The target is a NUDIX hydrolase from Actinomycetes.

Target sequence: MAKQPLPGAEYYAGLPHHVVGAGAVLRDSDGRVLLVRPAYRSDTWEIPGGALEHGEYPWQAAVREVKEELGLNLPPGRLLAIDIVPTQDDGRLPLINFLFDGGVLSPAEAAAVRPCDEELSAVAWSTRSEWTARLAPHMARRIDACMHAVETGRTVYLQYGRPLENGHQ

Starting nanobody, numbered sequentially along its chain: EVQLVESGGGLVQAGGSLRLFCAASGFTGTLIRDAWLRQAPGKRREWVALIFSGGRITYAKSVKDRFTISRDNAKNTVSLQMNSLKPEDTAIYFCAKLVFLLLSLYLSWGQGTQVTVSS

Predicted structure:
Amino acid sequence: MAKQPLPGAEYYAGLPHHVVGAGAVLRDSDGRVLLVRPAYRSDTWEIPGGALEHGEYPWQAAVREVKEELGLNLPPGRLLAIDIVPTQDDGRLPLINFLFDGGVLSPAEAAAVRPCDEELSAVAWSTRSEWTARLAPHMARRIDACMHAVETGRTVYLQYGRPLENGHQ
Amino acid sequence: EVQLVESGGGLVQAGGSLRLFCAASGFTGTLIRDAWLRQAPGKRREWVALIFSGGRITYAKSVKDRFTISRDNAKNTVSLQMNSLKPEDTAIYFCAKLVFLLLSLYLSWGQGTQVTVSS
């Protein structure tokens, strides 16, 4: 039985592509969430994280990014949410972002958090009202959903920060 | 902040060649894709060539086999070799860089360089 050749590179280049990222929701003892500010943007904040590298699973990427950005070693944590960010009008690729529970830092640990990476200009522990004001609406919805997932113990699927409506009440 | 500067544009006769360059500074984050786009007078901006961080390249049908995109990581530059130029290739050419930083994509554009192809 002869093997068929595998599809060539042009076939795979023609399939729909997404960029994949992973991040962690780090909390302090008061329920604040750690946000970081990108070095070349002053108008937005984000959860720590970044793109997957070649050969990485999403958890590995989240661990690596938090270590690089903040010098922290993430404890084992579960997946809180997957958020799909659609293509924008400017033709940007769509995203798949994996959001993991980064756990709760002690007051001493939280006070010591500092940017460790040239990609960051600042860090801040943010209350719900603060992240709602600091973030784009879909990103604020994403964090709200992650905090709900922490309380329920269930992972949520999000489209642009919105959970699917289903028959459950 | 990321700054992109295009150069190498100019006036050339049909059938001629030009090489455009795009220099980037202030780049942070993970490169996803570099691109060349163009906008002719009275026309919508259209993509011309893409090169992804892993090296995959695609071209618009109208320029395939005539244009070649390349990236020099050591100089942090992207170039577009344009051969067999036609009057239809007259446009302002822009480079664009798509970067993943934290959990978001950021698209940056240059100011553009004019290419004029005379018949």

Every structure described here, and every gain, loss or lack of change in binding, is computed rather than measured.

## Variant 1: I32R+R33N

I32R+R33N, in CDR1, gives a poorer predicted binder than the starting design. Ile32 rests against target Val19 and Arg33 grazes target Gly91 and Leu93, whereas neither replacement keeps a steady contact. Losing hydrophobic packing at Val19 may contribute, although the two mutations are not separated here.

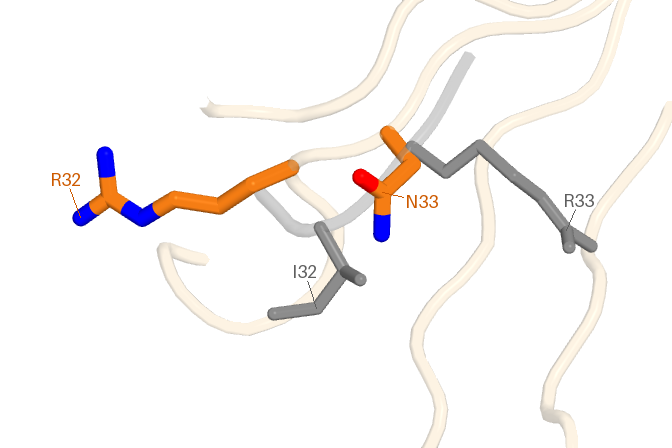
I32R+R33N, with the old binder overlaid on the new pose, old side chains gray and new ones orange; target residues, blue in close-ups, are too distant to draw. These views use one predicted model apiece and draw its polar contacts as dashes; some don't hold up in repeat predictions, and the text doesn't count them.

## Variant 2: I32T

With I32T alone, computed binding goes down sharply. The complex cannot be modelled reliably, leaving the new contacts unknown. Threonine is smaller and more polar than isoleucine, and plausibly a poorer partner for target Val19. The starting sequence remains the working design.

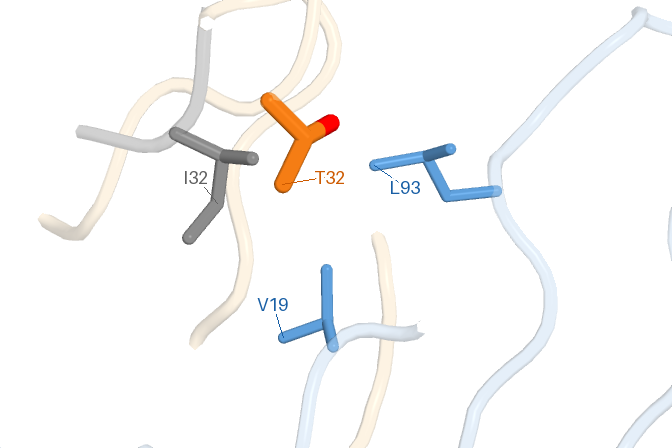
I32T beside target Val19 and Leu93.

## Variant 3: L98E

L98E, in CDR3, is predicted to stabilize the complex greatly. Like leucine, glutamate lies against target Arg92 and Leu93, but it adds a hydrogen bond to the Leu93 backbone, and binder Arg33 now also packs against Leu93. Glutamate probably suits this loop because its methylene groups preserve packing while its carboxylate accepts a bond. The working design takes on L98E.

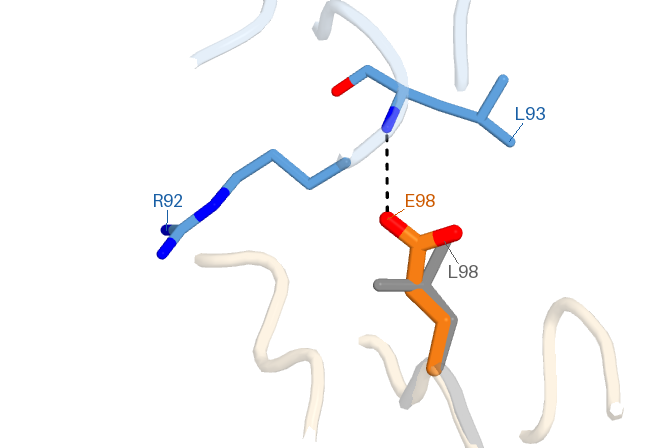
L98E with target Arg92 and Leu93.

## Variant 4: T30R+L101V

The predicted effect of T30R+L101V is positive. In CDR1, Thr30 only brushes target Ala51, while the longer arginine hydrogen-bonds to the backbone of target Leu52. In CDR3, Val101 retains leucine's contact with target Pro38 but gives up Glu119. Either mutation could supply the gain, and both are carried forward.

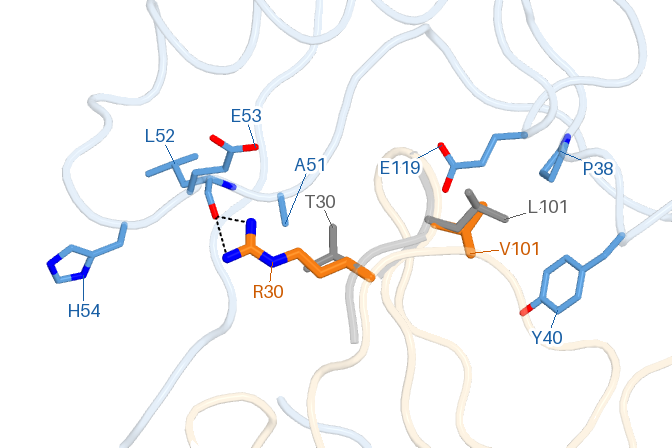
T30R+L101V among target residues including Pro38, Ala51, Leu52 and Glu119.

## Variant 5: T28W+L105Y

T28W+L105Y ranks far lower than the working design. In CDR1, Trp28 loses threonine's marginal contact with target Tyr40. In CDR3, Tyr105 still covers target Val19 and Leu93, but exchanges leucine's backbone hydrogen bond to Arg92 for a bond to the Leu93 backbone. Binder Glu98 loses its own bond there, which suggests competition, although Trp28 may share the cost.

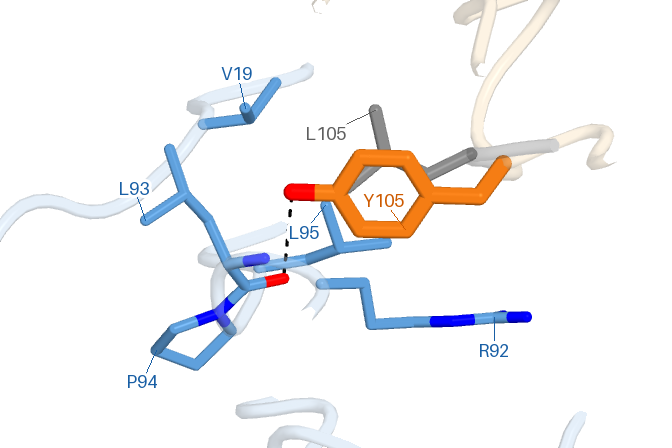
L105Y with target Val19 and Arg92 through Leu95.

## Variant 6: G29L

G29L is predicted to destabilize the complex. Gly29, in CDR1, has no stable partner, and leucine gains packing against target Tyr40, so the contacts do not explain the decline. The loop may need glycine's backbone freedom.

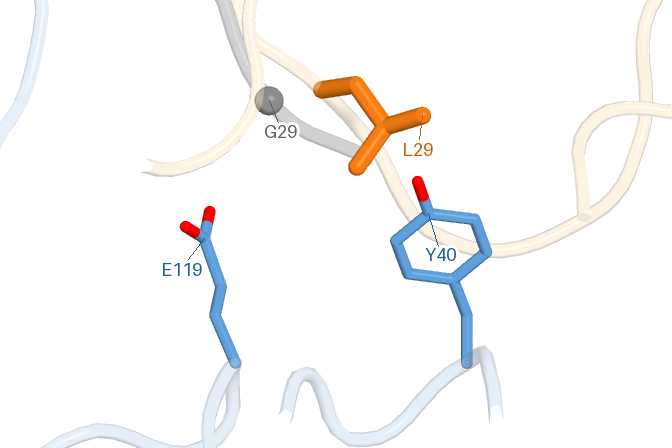
G29L near target Tyr40 and Glu119.

## Variant 7: R33N

Computed binding goes down with R33N alone. Arg33 hydrogen-bonds to the backbone of target Gly91 and lies along Leu93, while asparagine merely skims Leu93. The shorter side chain apparently lacks the reach to hold this target loop.

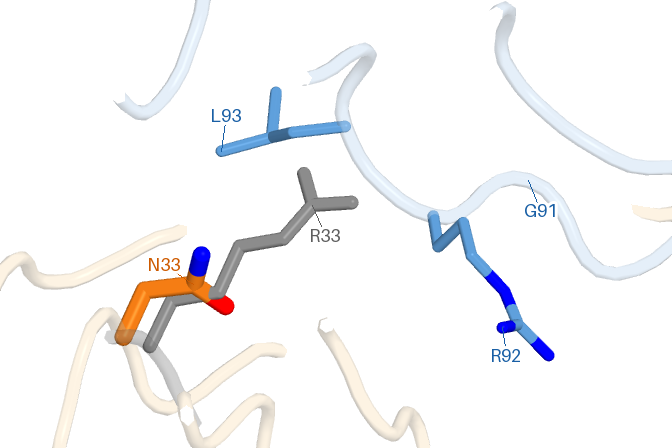
R33N facing target Gly91, Arg92 and Leu93.

## Variant 8: L103V

L103V, in CDR3, yields a poorer predicted binder. Valine preserves the hydrogen bonds from the binder backbone to target Glu46 and Asn97, but loses leucine's packing against Gly21, Ala22, Gly23 and Asn97. The small residues of this target strand probably leave a hollow that valine is too short to fill.

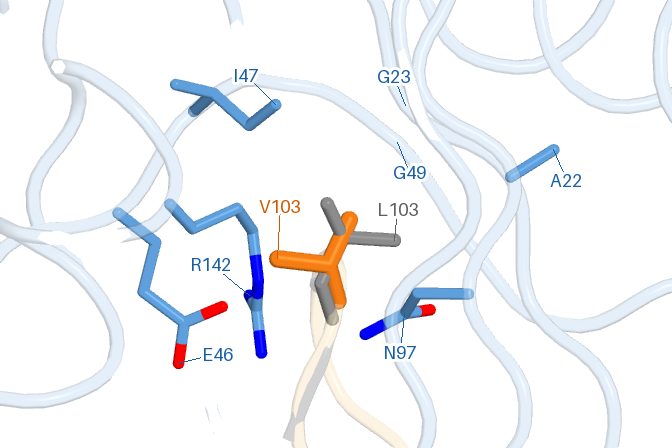
L103V with target residues including Ala22, Gly23, Glu46 and Asn97.

## Variant 9: R30I+R33F+E98L

R30I+R33F+E98L has a strongly negative predicted effect. The three original side chains hydrogen-bond to the target backbone at Leu52, Gly91 and Leu93, respectively, which their nonpolar replacements cannot do. Phe33 and Leu98 still touch target Leu93, while Ile30 has no lasting contact. Reversing the favorable L98E mutation likely explains part of the loss.

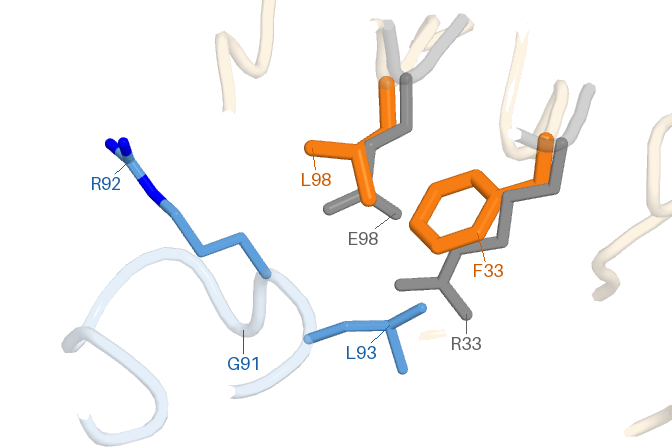
R33F+E98L beside target Gly91, Arg92 and Leu93.

## Variant 10: Y106D

Y106D, in CDR3, ranks lower. Tyrosine lies against target Arg41, whereas aspartate instead touches and hydrogen-bonds to target Tyr40. Despite its negative charge, it forms no salt bridge with Arg41, and the ring's packing seems worth more than the new bond.

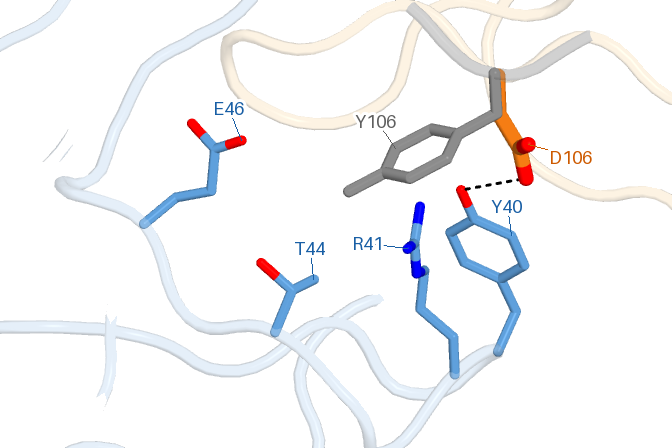
Y106D with target Tyr40, Arg41, Thr44 and Glu46.

## Variant 11: R33Y+F100M

R33Y+F100M leaves computed binding essentially unchanged. Tyr33 keeps the contact with target Leu93 but lacks arginine's bond to Gly91. In CDR3, Met100 retains target Ala51 and Leu95 while losing phenylalanine's contacts with Val19, Gly21 and Gly50. Binder Leu103 picks up Gly50, but the contacts do not clearly explain why the losses are tolerated. The working design stays as it is.

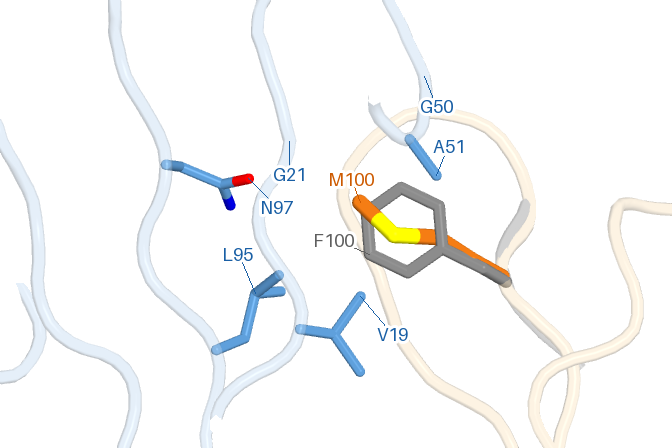
F100M with target residues including Val19, Gly50, Ala51 and Leu95.

## Variant 12: V101Y+L103W

V101Y+L103W is a much poorer predicted binder. Val101 normally touches target Pro38, and Leu103 fits among target Gly21, Ala22, Gly23 and Ile47. With both enlarged, no dependable binding geometry emerges. Crowding by the aromatic rings is plausible, but cannot be assigned to either one.

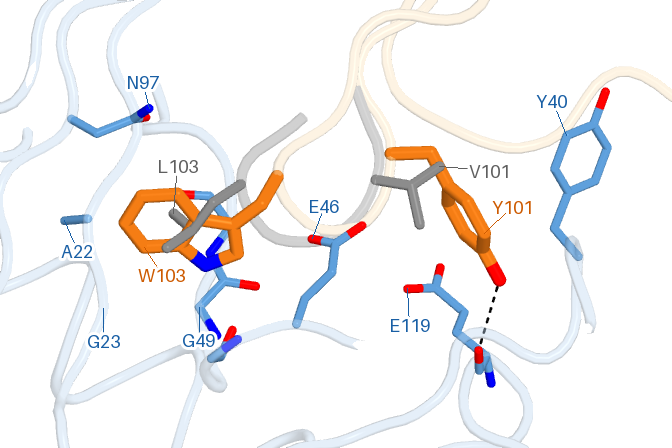
V101Y+L103W amid target residues including Ala22, Gly23, Tyr40 and Glu119.

## Variant 13: R30N+L105H

R30N+L105H is predicted to destabilize the complex severely. Asn30 loses arginine's bond to target Leu52 and only grazes Ala51. His105 keeps the backbone hydrogen bond to target Arg92 and adds a bond to Leu93, yet leaves Val19. Shorter reach at position 30 and greater polarity at 105 could both matter.

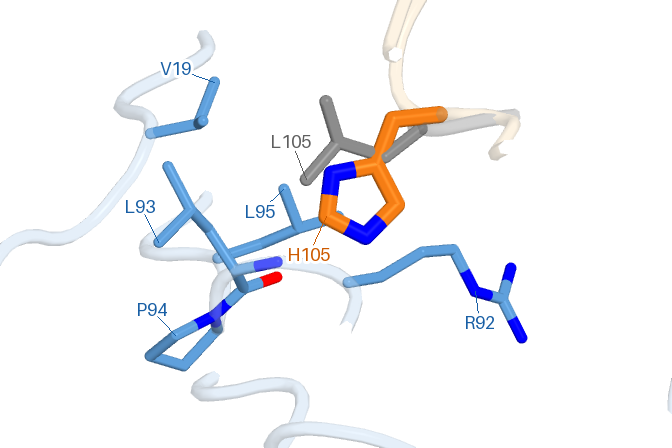
L105H alongside target Val19 and Arg92 through Leu95.

## Variant 14: F100T+L102V+L103N

Computed binding falls steeply with F100T+L102V+L103N. Of phenylalanine's partners, Thr100 retains only target Ala51. Val102 loses target Leu120 and a backbone hydrogen bond with Gly50. Asn103 bonds to target Gly50 but gives up leucine's packing. Together, the mutations appear to strip CDR3 of much of its hydrophobic core.

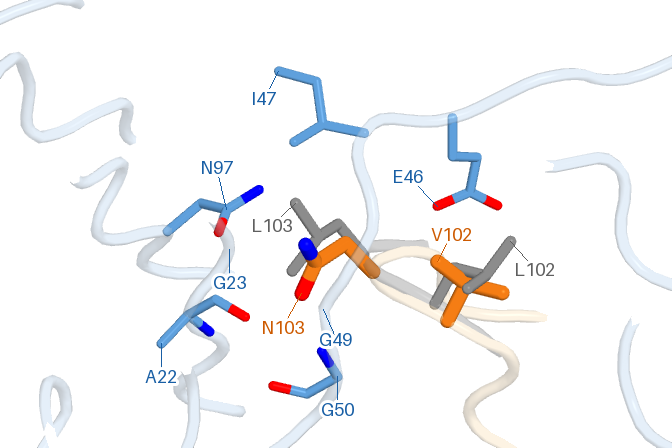
L102V+L103N with target residues including Glu46, Gly50 and Asn97.

## Variant 15: F52Y+I57K+F100M

F52Y+I57K+F100M ranks higher than the working design. In CDR2, position 52 stays in faint contact with target Leu93, and position 57 has no steady partner before or after. Met100 again keeps only target Ala51 and Leu95, while binder Leu103 gains Gly50. Binder Arg30 and Leu102 lose their bonds to target Leu52 and Gly50, so the contacts leave the gain unexplained. All three mutations are retained.

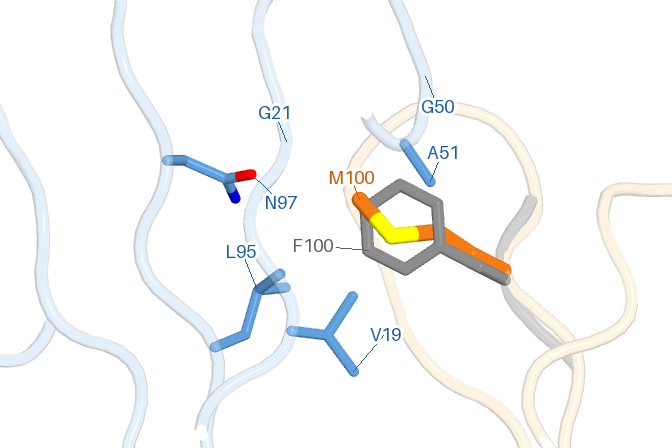
F100M among target residues including Gly21, Gly50, Ala51 and Leu95.

## What the predictions favor

Variant 15 is the best design overall. It carries T30R+F52Y+I57K+L98E+F100M+L101V and is a far better predicted binder than the start, with a confidently modelled interface.

Final sequence: EVQLVESGGGLVQAGGSLRLFCAASGFTGRLIRDAWLRQAPGKRREWVALIYSGGRKTYAKSVKDRFTISRDNAKNTVSLQMNSLKPEDTAIYFCAKEVMVLLSLYLSWGQGTQVTVSS

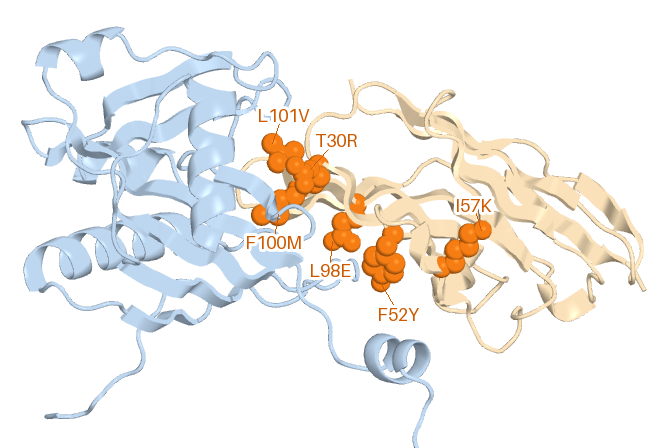
The final complex, with the target pale blue, the binder pale orange and side chains differing from the start as orange spheres.

The predictions favor a hydrophobic CDR3 core. Leu103 reaches the target strand from Gly21 to Gly23, Leu102 meets target Val36, Pro38 and Leu120, and Leu105 joins CDR1 Ile32 against target Val19. Position 100 accommodates phenylalanine or methionine, and 101 leucine or valine.

Around this core, they favor long polar side chains that reach the target backbone: Glu98 to target Leu93, the clearest single gain, and Arg33 to target Gly91. In the final model, Arg30 also forms a salt bridge with target Glu53, though near the like-charged Arg64, while Ser104 bonds to target Glu46 and Tyr106 covers target Arg41.

The predictions disfavor threonine at 32, asparagine at 33, valine at 103, aspartate at 106 and leucine at 29. Aromatic rings at 101, 103 and 105 also look unfavorable, though only combined mutations support this. A new hydrogen bond appears most useful when the existing packing survives.